Biochemist: A methionine sits among acidic side chains at this site on TsaE, a tRNA threonylcarbamoyladenosine biosynthesis protein from Bacteroidota.

The target sequence is MEKQIQYQSLEQLPEVAAQITEFGKSELVWLFEGQMGAGKTTLIKALCANWGVTNHVQSPTFSIVNEYITETKETLYHFDFYRLKNEVEAMDMGVEEYFDSGNYCFVEWPSKIENLWPLNYLSIEISVQTDGSRLIILKKN

The starting minibinder, 73 residues long, is SEKERIIARYQRFIRVYEALVVLKREELAWLAEGGGMDDEERARMRADTEMRLAYAKRGIPINKARLRAAEAQ

Predicted structure:
Amino acid sequence: MEKQIQYQSLEQLPEVAAQITEFGKSELVWLFEGQMGAGKTTLIKALCANWGVTNHVQSPTFSIVNEYITETKETLYHFDFYRLKNEVEAMDMGVEEYFDSGNYCFVEWPSKIENLWPLNYLSIEISVQTDGSRLIILKKN
Amino acid sequence: SEKERIIARYQRFIRVYEALVVLKREELAWLAEGGGMDDEERARMRADTEMRLAYAKRGIPINKARLRAAEAQ
Repeated sequence: MEKQIQYQSLEQLPEVAAQITEFGKSELVWLFEGQMGAGKTTLIKALCANWGVTNHVQSPTFSIVNEYITETKETLYHFDFYRLKNEVEAMDMGVEEYFDSGNYCFVEWPSKIENLWPLNYLSIEISVQTDGSRLIILKKN
Repeated sequence: SEKERIIARYQRFIRVYEALVVLKREELAWLAEGGGMDDEERARMRADTEMRLAYAKRGIPINKARLRAAEAQ
């Protein structure tokens, strides 16, 4: 199942975040793909705002993972694998348990751990169009 | 086949976790013999290593169960 969303400006991001959430909320692990500078981090911030994130707690042990608390007291895990050296490093920090936790996981640079992807996930691909707008392609697996 | 790929995935995960268990136990032994720069660093490294060992130890039975399920299909 696939959905496409296009936006021109940051003012549209609250509505974009709401549409992504409605489409993808059935999947716990969200994989964010796109080139550096495509807007992945900005989109994640908009999603966090849409979800009412009130607290940010960085893991004192694992700099790769951030923990957010929503206004309904749910935990959201945010991973950035840009600097990951290999998949064994991710296994060593317990990534499989995070994916199996029952909490939402936002994953940047998921290709770094392609062999560790769960069987079910939301794929979010963001790309910059020639006119500077963003195209988001959403796919459920 | 797809079944063969799934089986190989879980076999690999088990092997990696088993190797991590060995490595983390070796690190704990090194720390117990006075490894590291000072007592505070040793305590932090021990706590971190014990947490990672626990992750690896839990990963083994989970992936063994997934392997058995895949083999039964």

How do they meet?

Structural biologist: Binder helix 1 covers that methionine, the target's M91, while helix 2 runs past target F62, D92, E96, E97 and D100. All structures and outcomes here are computed predictions, with nothing measured at the bench.

Biochemist: In helix 2, Y55 lies against the target's F62, M93, G94 and E97. What does Y55W do?

Structural biologist: Predicted binding is weaker. The mutant cannot be placed reliably, so I can only guess that the larger ring fits poorly.

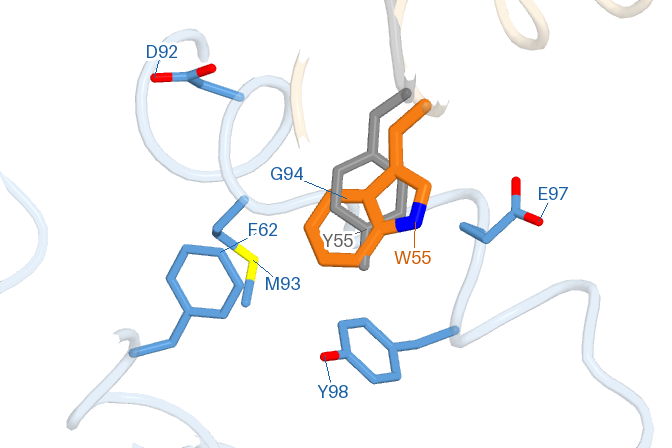
Y55W near target F62, M93, G94 and E97, with the old side chain gray, the new one orange and target residues blue. In every panel, a dashed line is a polar contact in that particular model; a bond that most other predictions lack is treated as absent in the text.

Biochemist: And K24R+Y55E+R66Y? Binder K24 forms a salt bridge with target D92, and R66 with target E96 and D100.

Structural biologist: A large predicted loss, with no dependable pose. Adding a carboxylate and removing a cation probably suits this acidic surface badly.

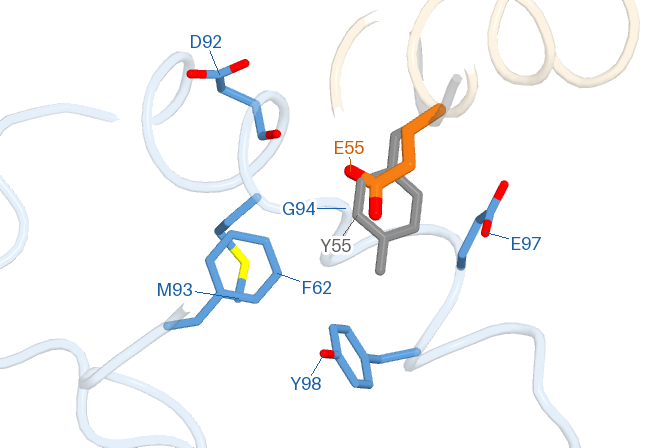
Y55E overlaid on the parent's pose, near target F62, M93 and E97.

Biochemist: What about K24R alone, in helix 1 opposite target D92?

Structural biologist: It is predicted to improve binding, and this mutant becomes the parent. The salt bridge persists; arginine's broader charged group may meet the carboxylate more comfortably.

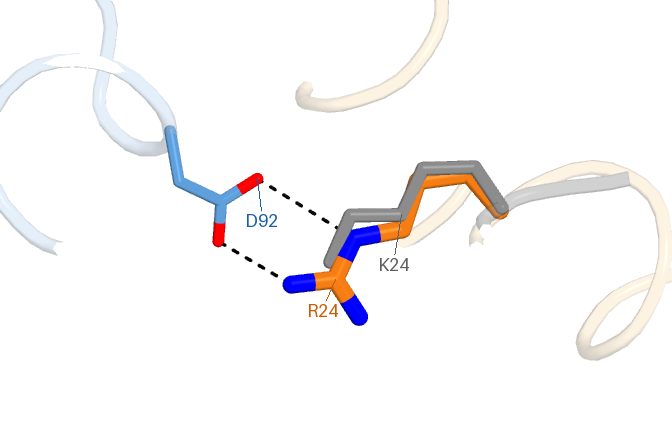
K24R beside target D92.

Biochemist: Next is R12V+D48F+R52Q. R12 pairs with target E87, D48 grazes target T61 and F62, and R52 contacts F62 and bridges to D92.

Structural biologist: That is predicted to be deleterious. F48 settles against T61 and F62, and Q52 hydrogen-bonds to D92, but V12 loses contact. The missing salt bridges may outweigh the added packing.

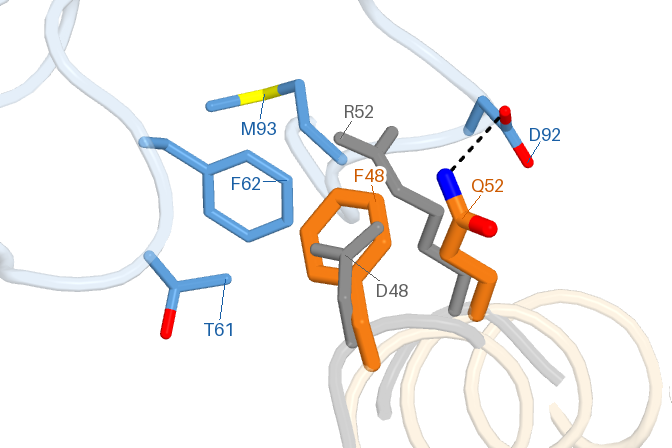
R52Q and D48F with target T61, F62 and D92.

Biochemist: G59, in helix 2, makes no lasting contact. How does G59R fare?

Structural biologist: It is predicted to impair binding. R59 bridges to target E97 and D100, but binder M51 and Y55 leave target F62, so the new pairing may cost packing nearby.

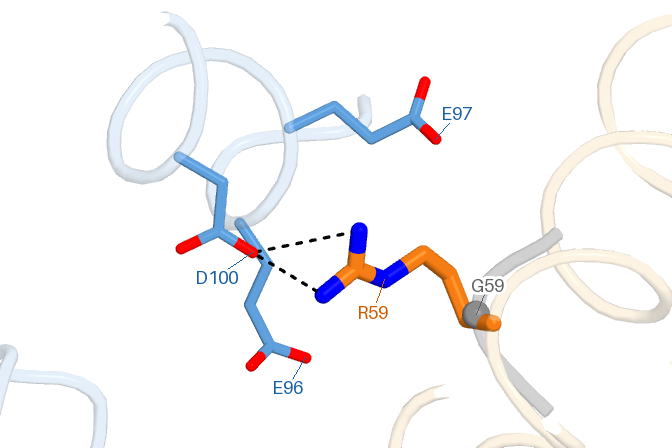
G59R with target E96, E97 and D100.

Biochemist: Y10 brushes target L119, L20 rests on target D92, and R66 pairs with E96 and D100. What of Y10I+L20V+R66N?

Structural biologist: Predicted binding is much weaker, and the placement is uncertain. Losing R66's charge is a plausible cause, though any of these mutations could contribute.

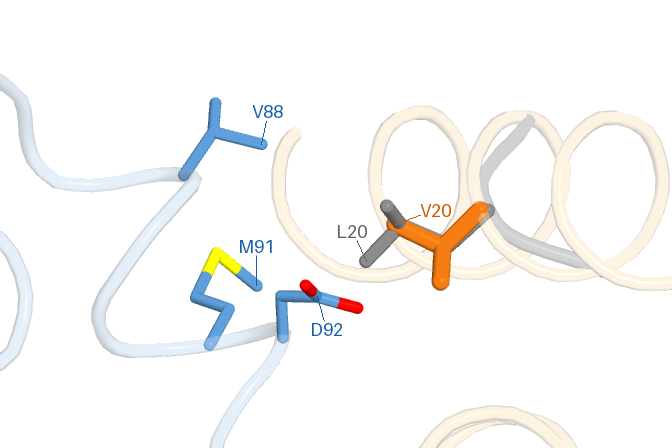
L20V overlaid on the parent's pose, near target V88, M91 and D92.

Biochemist: And L20N+R52Y+R58K? L20 and R52 both touch target D92, while R58 pairs with target E97.

Structural biologist: A large predicted loss, without a trustworthy pose. I suspect the removal of both hydrophobic cover and positive charge around D92.

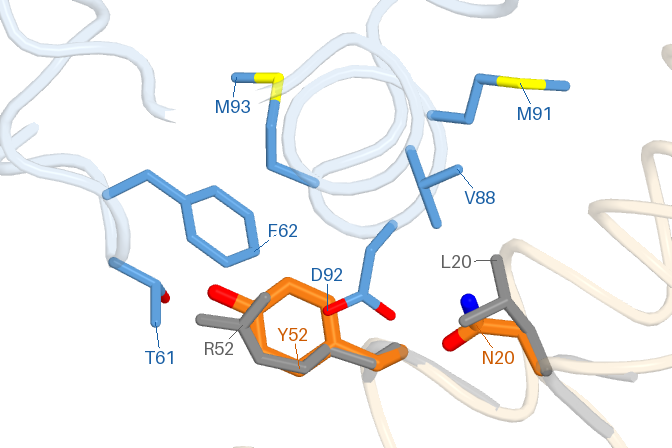
R52Y and L20N overlaid on the parent's pose, near target F62, M91 and D92.

Biochemist: R12W+Y55R+G59R changes the partner of target E87, the tyrosine over target G94, and the contact-free glycine. What happens?

Structural biologist: Predicted binding is stronger, making this the new parent. W12 lies on target M91 and L116. R55 bridges to target E97 and hydrogen-bonds to D92's backbone, while R59 pairs with E96 and D100. Since G59R alone was unfavorable, its value seems to depend on the accompanying mutations.

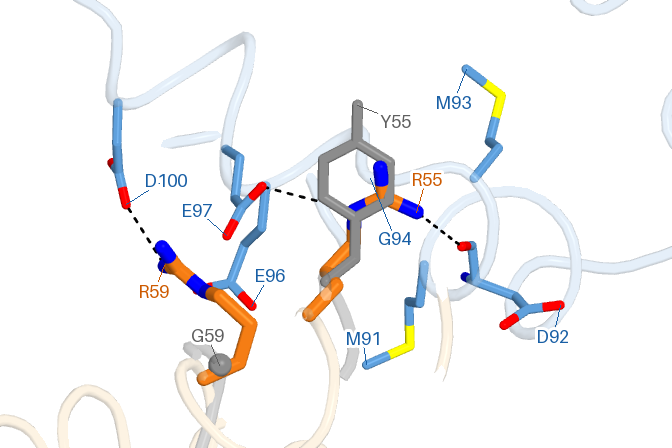
Y55R and G59R with target D92, E96, E97 and D100.

Biochemist: With R59 now paired to those acids, what does R59K do?

Structural biologist: It is predicted to impair binding severely. K59 keeps the bridge to target D100 but not to E96, and binder N63 loses its hydrogen bond to E96. Arginine's reach and branched tip apparently matter beyond its charge.

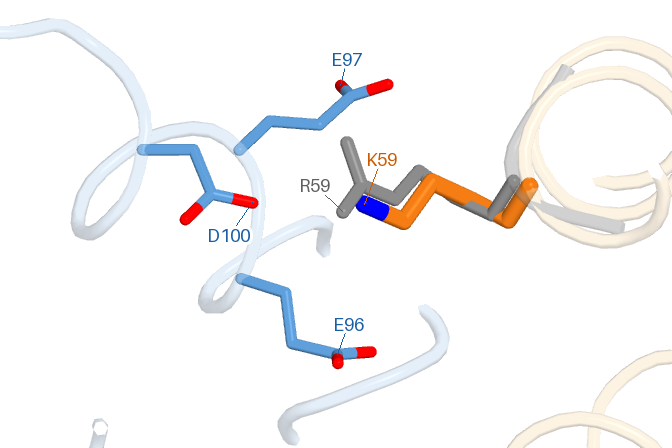
R59K with target E96, E97 and D100.

Biochemist: Consider R9I+R52A+R58K. R9 hydrogen-bonds to the target backbone at N115 and W117; R52 and R58 pair with target D92 and E97.

Structural biologist: Predicted binding is far weaker. I9 only skims target L119, and A52 touches D92 without a salt bridge, though K58 retains E97. Binder W12 and F13 also slip off M91. Losing polar anchors may loosen the neighboring packing.

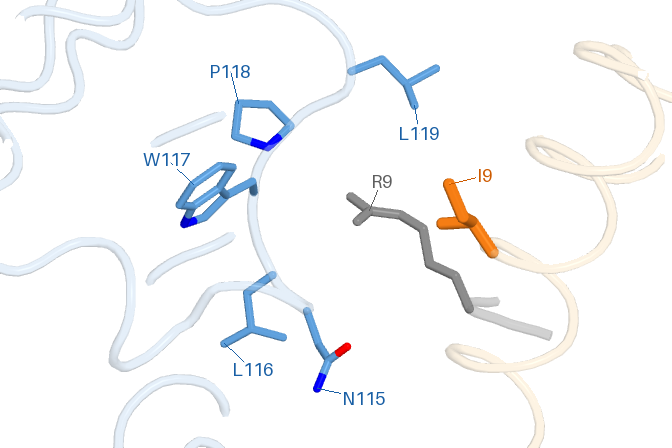
R9I with target N115, W117 and L119.

Biochemist: R66 bridges to target E96 and D100 from late in helix 2. What about R66I alone?

Structural biologist: A large predicted loss. I66 makes no sustained contact, and this single mutation suggests those salt bridges are important.

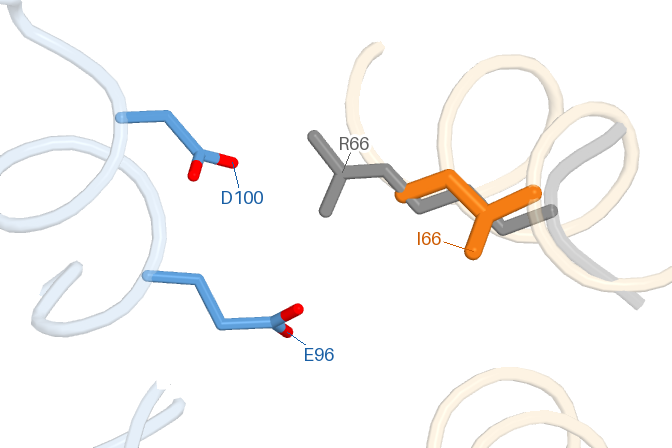
R66I with target E96 and D100.

Biochemist: Y10M+R52T+R66H alters the light contact with target L119 and the arginines facing D92, E96 and D100. The result?

Structural biologist: It is predicted to be strongly deleterious. No reliable pose emerges, but neither threonine nor a mostly neutral histidine is likely to replace arginine's charge.

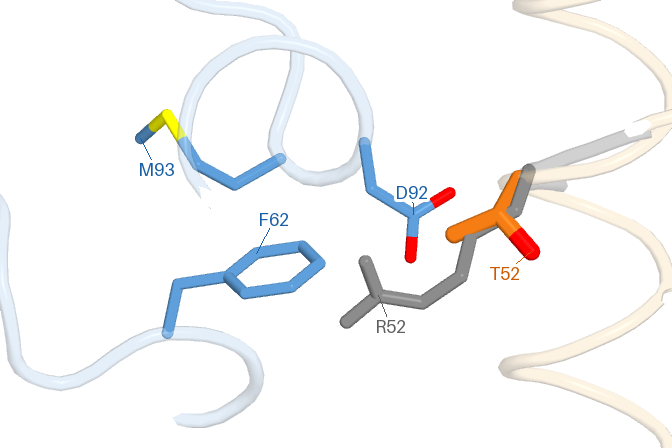
R52T overlaid on the parent's pose, near target F62, D92 and M93.

Biochemist: And F13E+R52S+N63Q? F13 sits against target M91, E96 and L116, R52 holds D92, and N63 hydrogen-bonds to E96.

Structural biologist: Predicted binding is much weaker. E13 still touches M91 but puts negative charge beside E96, which loses its bridges to binder R59 and R66. S52 hydrogen-bonds to D92, and Q63 hardly reaches E96. Repulsion probably compounds the lost charge pairs.

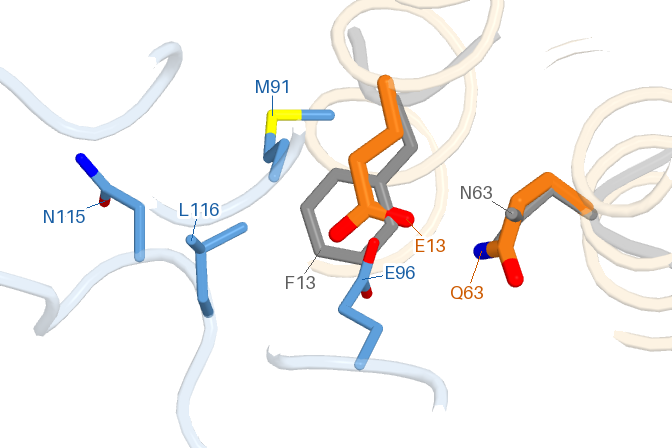
F13E and N63Q with target M91, E96 and L116.

Biochemist: R9K+F13Q+R24K changes the residues meeting the target's N115 and W117 backbone, M91 patch and D92, respectively. How does it compare?

Structural biologist: It is predicted to be neutral, so the parent stays. K9 keeps the W117 backbone bond and K24 the D92 bridge. Q13 still covers M91 and hydrogen-bonds to target E96 and N115's backbone, perhaps offsetting the bonds E96 loses to binder R59, N63 and R66.

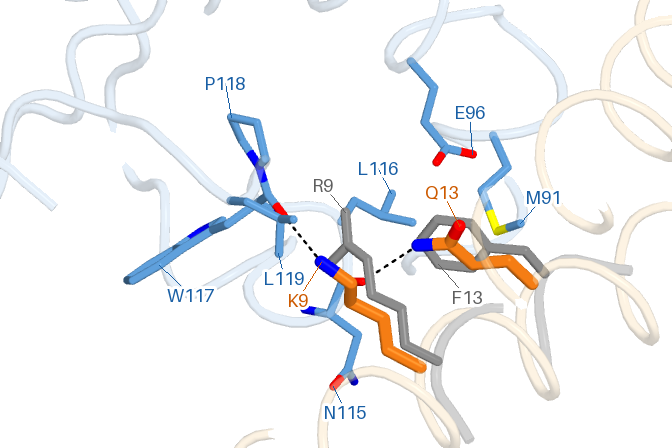
F13Q and R9K with target M91, E96, N115 and W117.

Biochemist: What about Y10E+L20K+R59G? Y10 is at the edge of target L119, L20 on D92, and R59 paired with E96 and D100.

Structural biologist: A large predicted loss, with no credible placement. Removing R59's side chain is a reasonable suspect given R59K, but the other mutations may matter too.

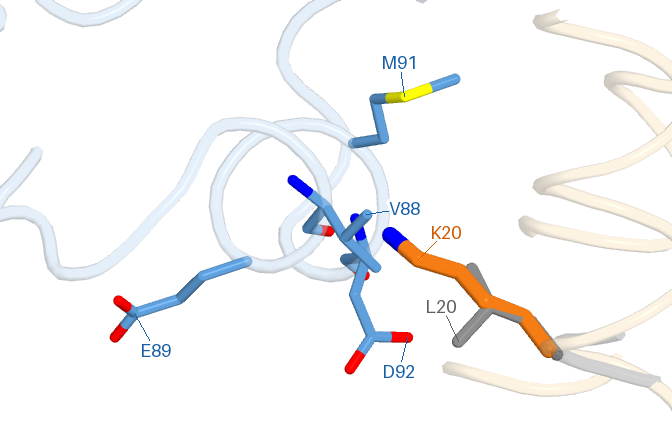
L20K overlaid on the parent's pose, near target V88, M91 and D92.

Biochemist: Take F13K+R24K+T49A. F13 touches target M91, E96 and L116, R24 pairs with target D92, and T49 has no regular partner.

Structural biologist: That is predicted to be beneficial, and it becomes the parent. K13 lies along M91 and bridges to E96, although binder R59 loses its own bridge there and R9 its backbone bonds. K24 keeps D92, and A49 stays out of contact. Lysine's hydrocarbon stem and charged tip plausibly suit position 13, but no mutant isolates that effect.

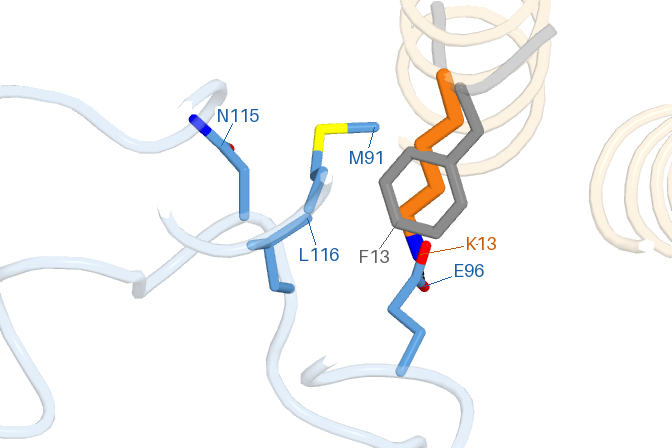
F13K with target M91, E96 and L116.

Biochemist: And L20P+R52N+R58K, where L20 and R52 meet target D92 and R58 meets target E97?

Structural biologist: It is predicted to impair binding greatly. K58 keeps its bridge, but P20 and N52 lose contact, and binder K24 releases D92. Proline may also distort helix 1.

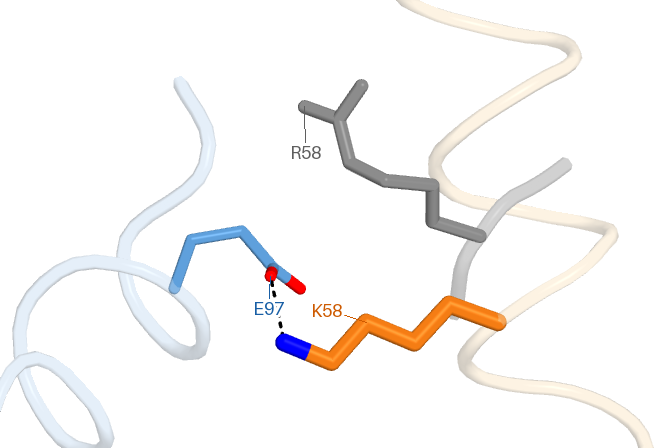
R58K beside target E97.

Biochemist: Which design comes out best overall?

Structural biologist: The one carrying R12W+F13K+T49A+Y55R+G59R, with position 24 back to lysine. Its predicted binding is far stronger than the starting design's, and its interface is modelled with confidence.

Its sequence is SEKERIIARYQWKIRVYEALVVLKREELAWLAEGGGMDDEERARMRADAEMRLARAKRRIPINKARLRAAEAQ

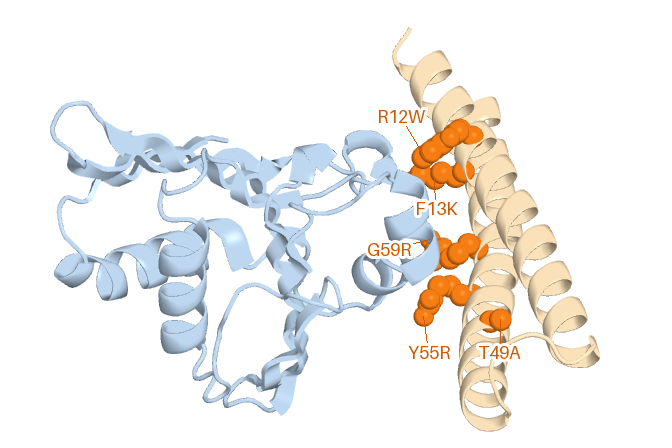
The final complex, with the target pale blue, the binder pale orange and side chains that differ from the start as orange spheres.

Biochemist: So what does this target want from a binder?

Structural biologist: The predictions favor hydrophobic cover for the target's V88, M91 and L116, surrounded by cations facing its acids. On binder helix 1, W12, V16 and Y17 supply that cover, and L20 rests on target D92. Position 13 accommodates phenylalanine, glutamine or lysine in the combinations tried, each touching M91. Position 24 reaches D92 with either lysine or arginine, with arginine favored when changed alone.

On helix 2, they favor arginines: R52 for target D92, R55 and R58 for E97, and R59 and R66 for D100. The evidence is most direct at 59 and 66, while 52 and 58 change only alongside other positions. They argue against acids at 13 or 55, tryptophan at 55, and replacing L20 or those arginines, though much of that rests on combined mutations. Charge alone seems insufficient: lysine does not stand in for R59, and R59 itself is favored only once W12 and R55 accompany it.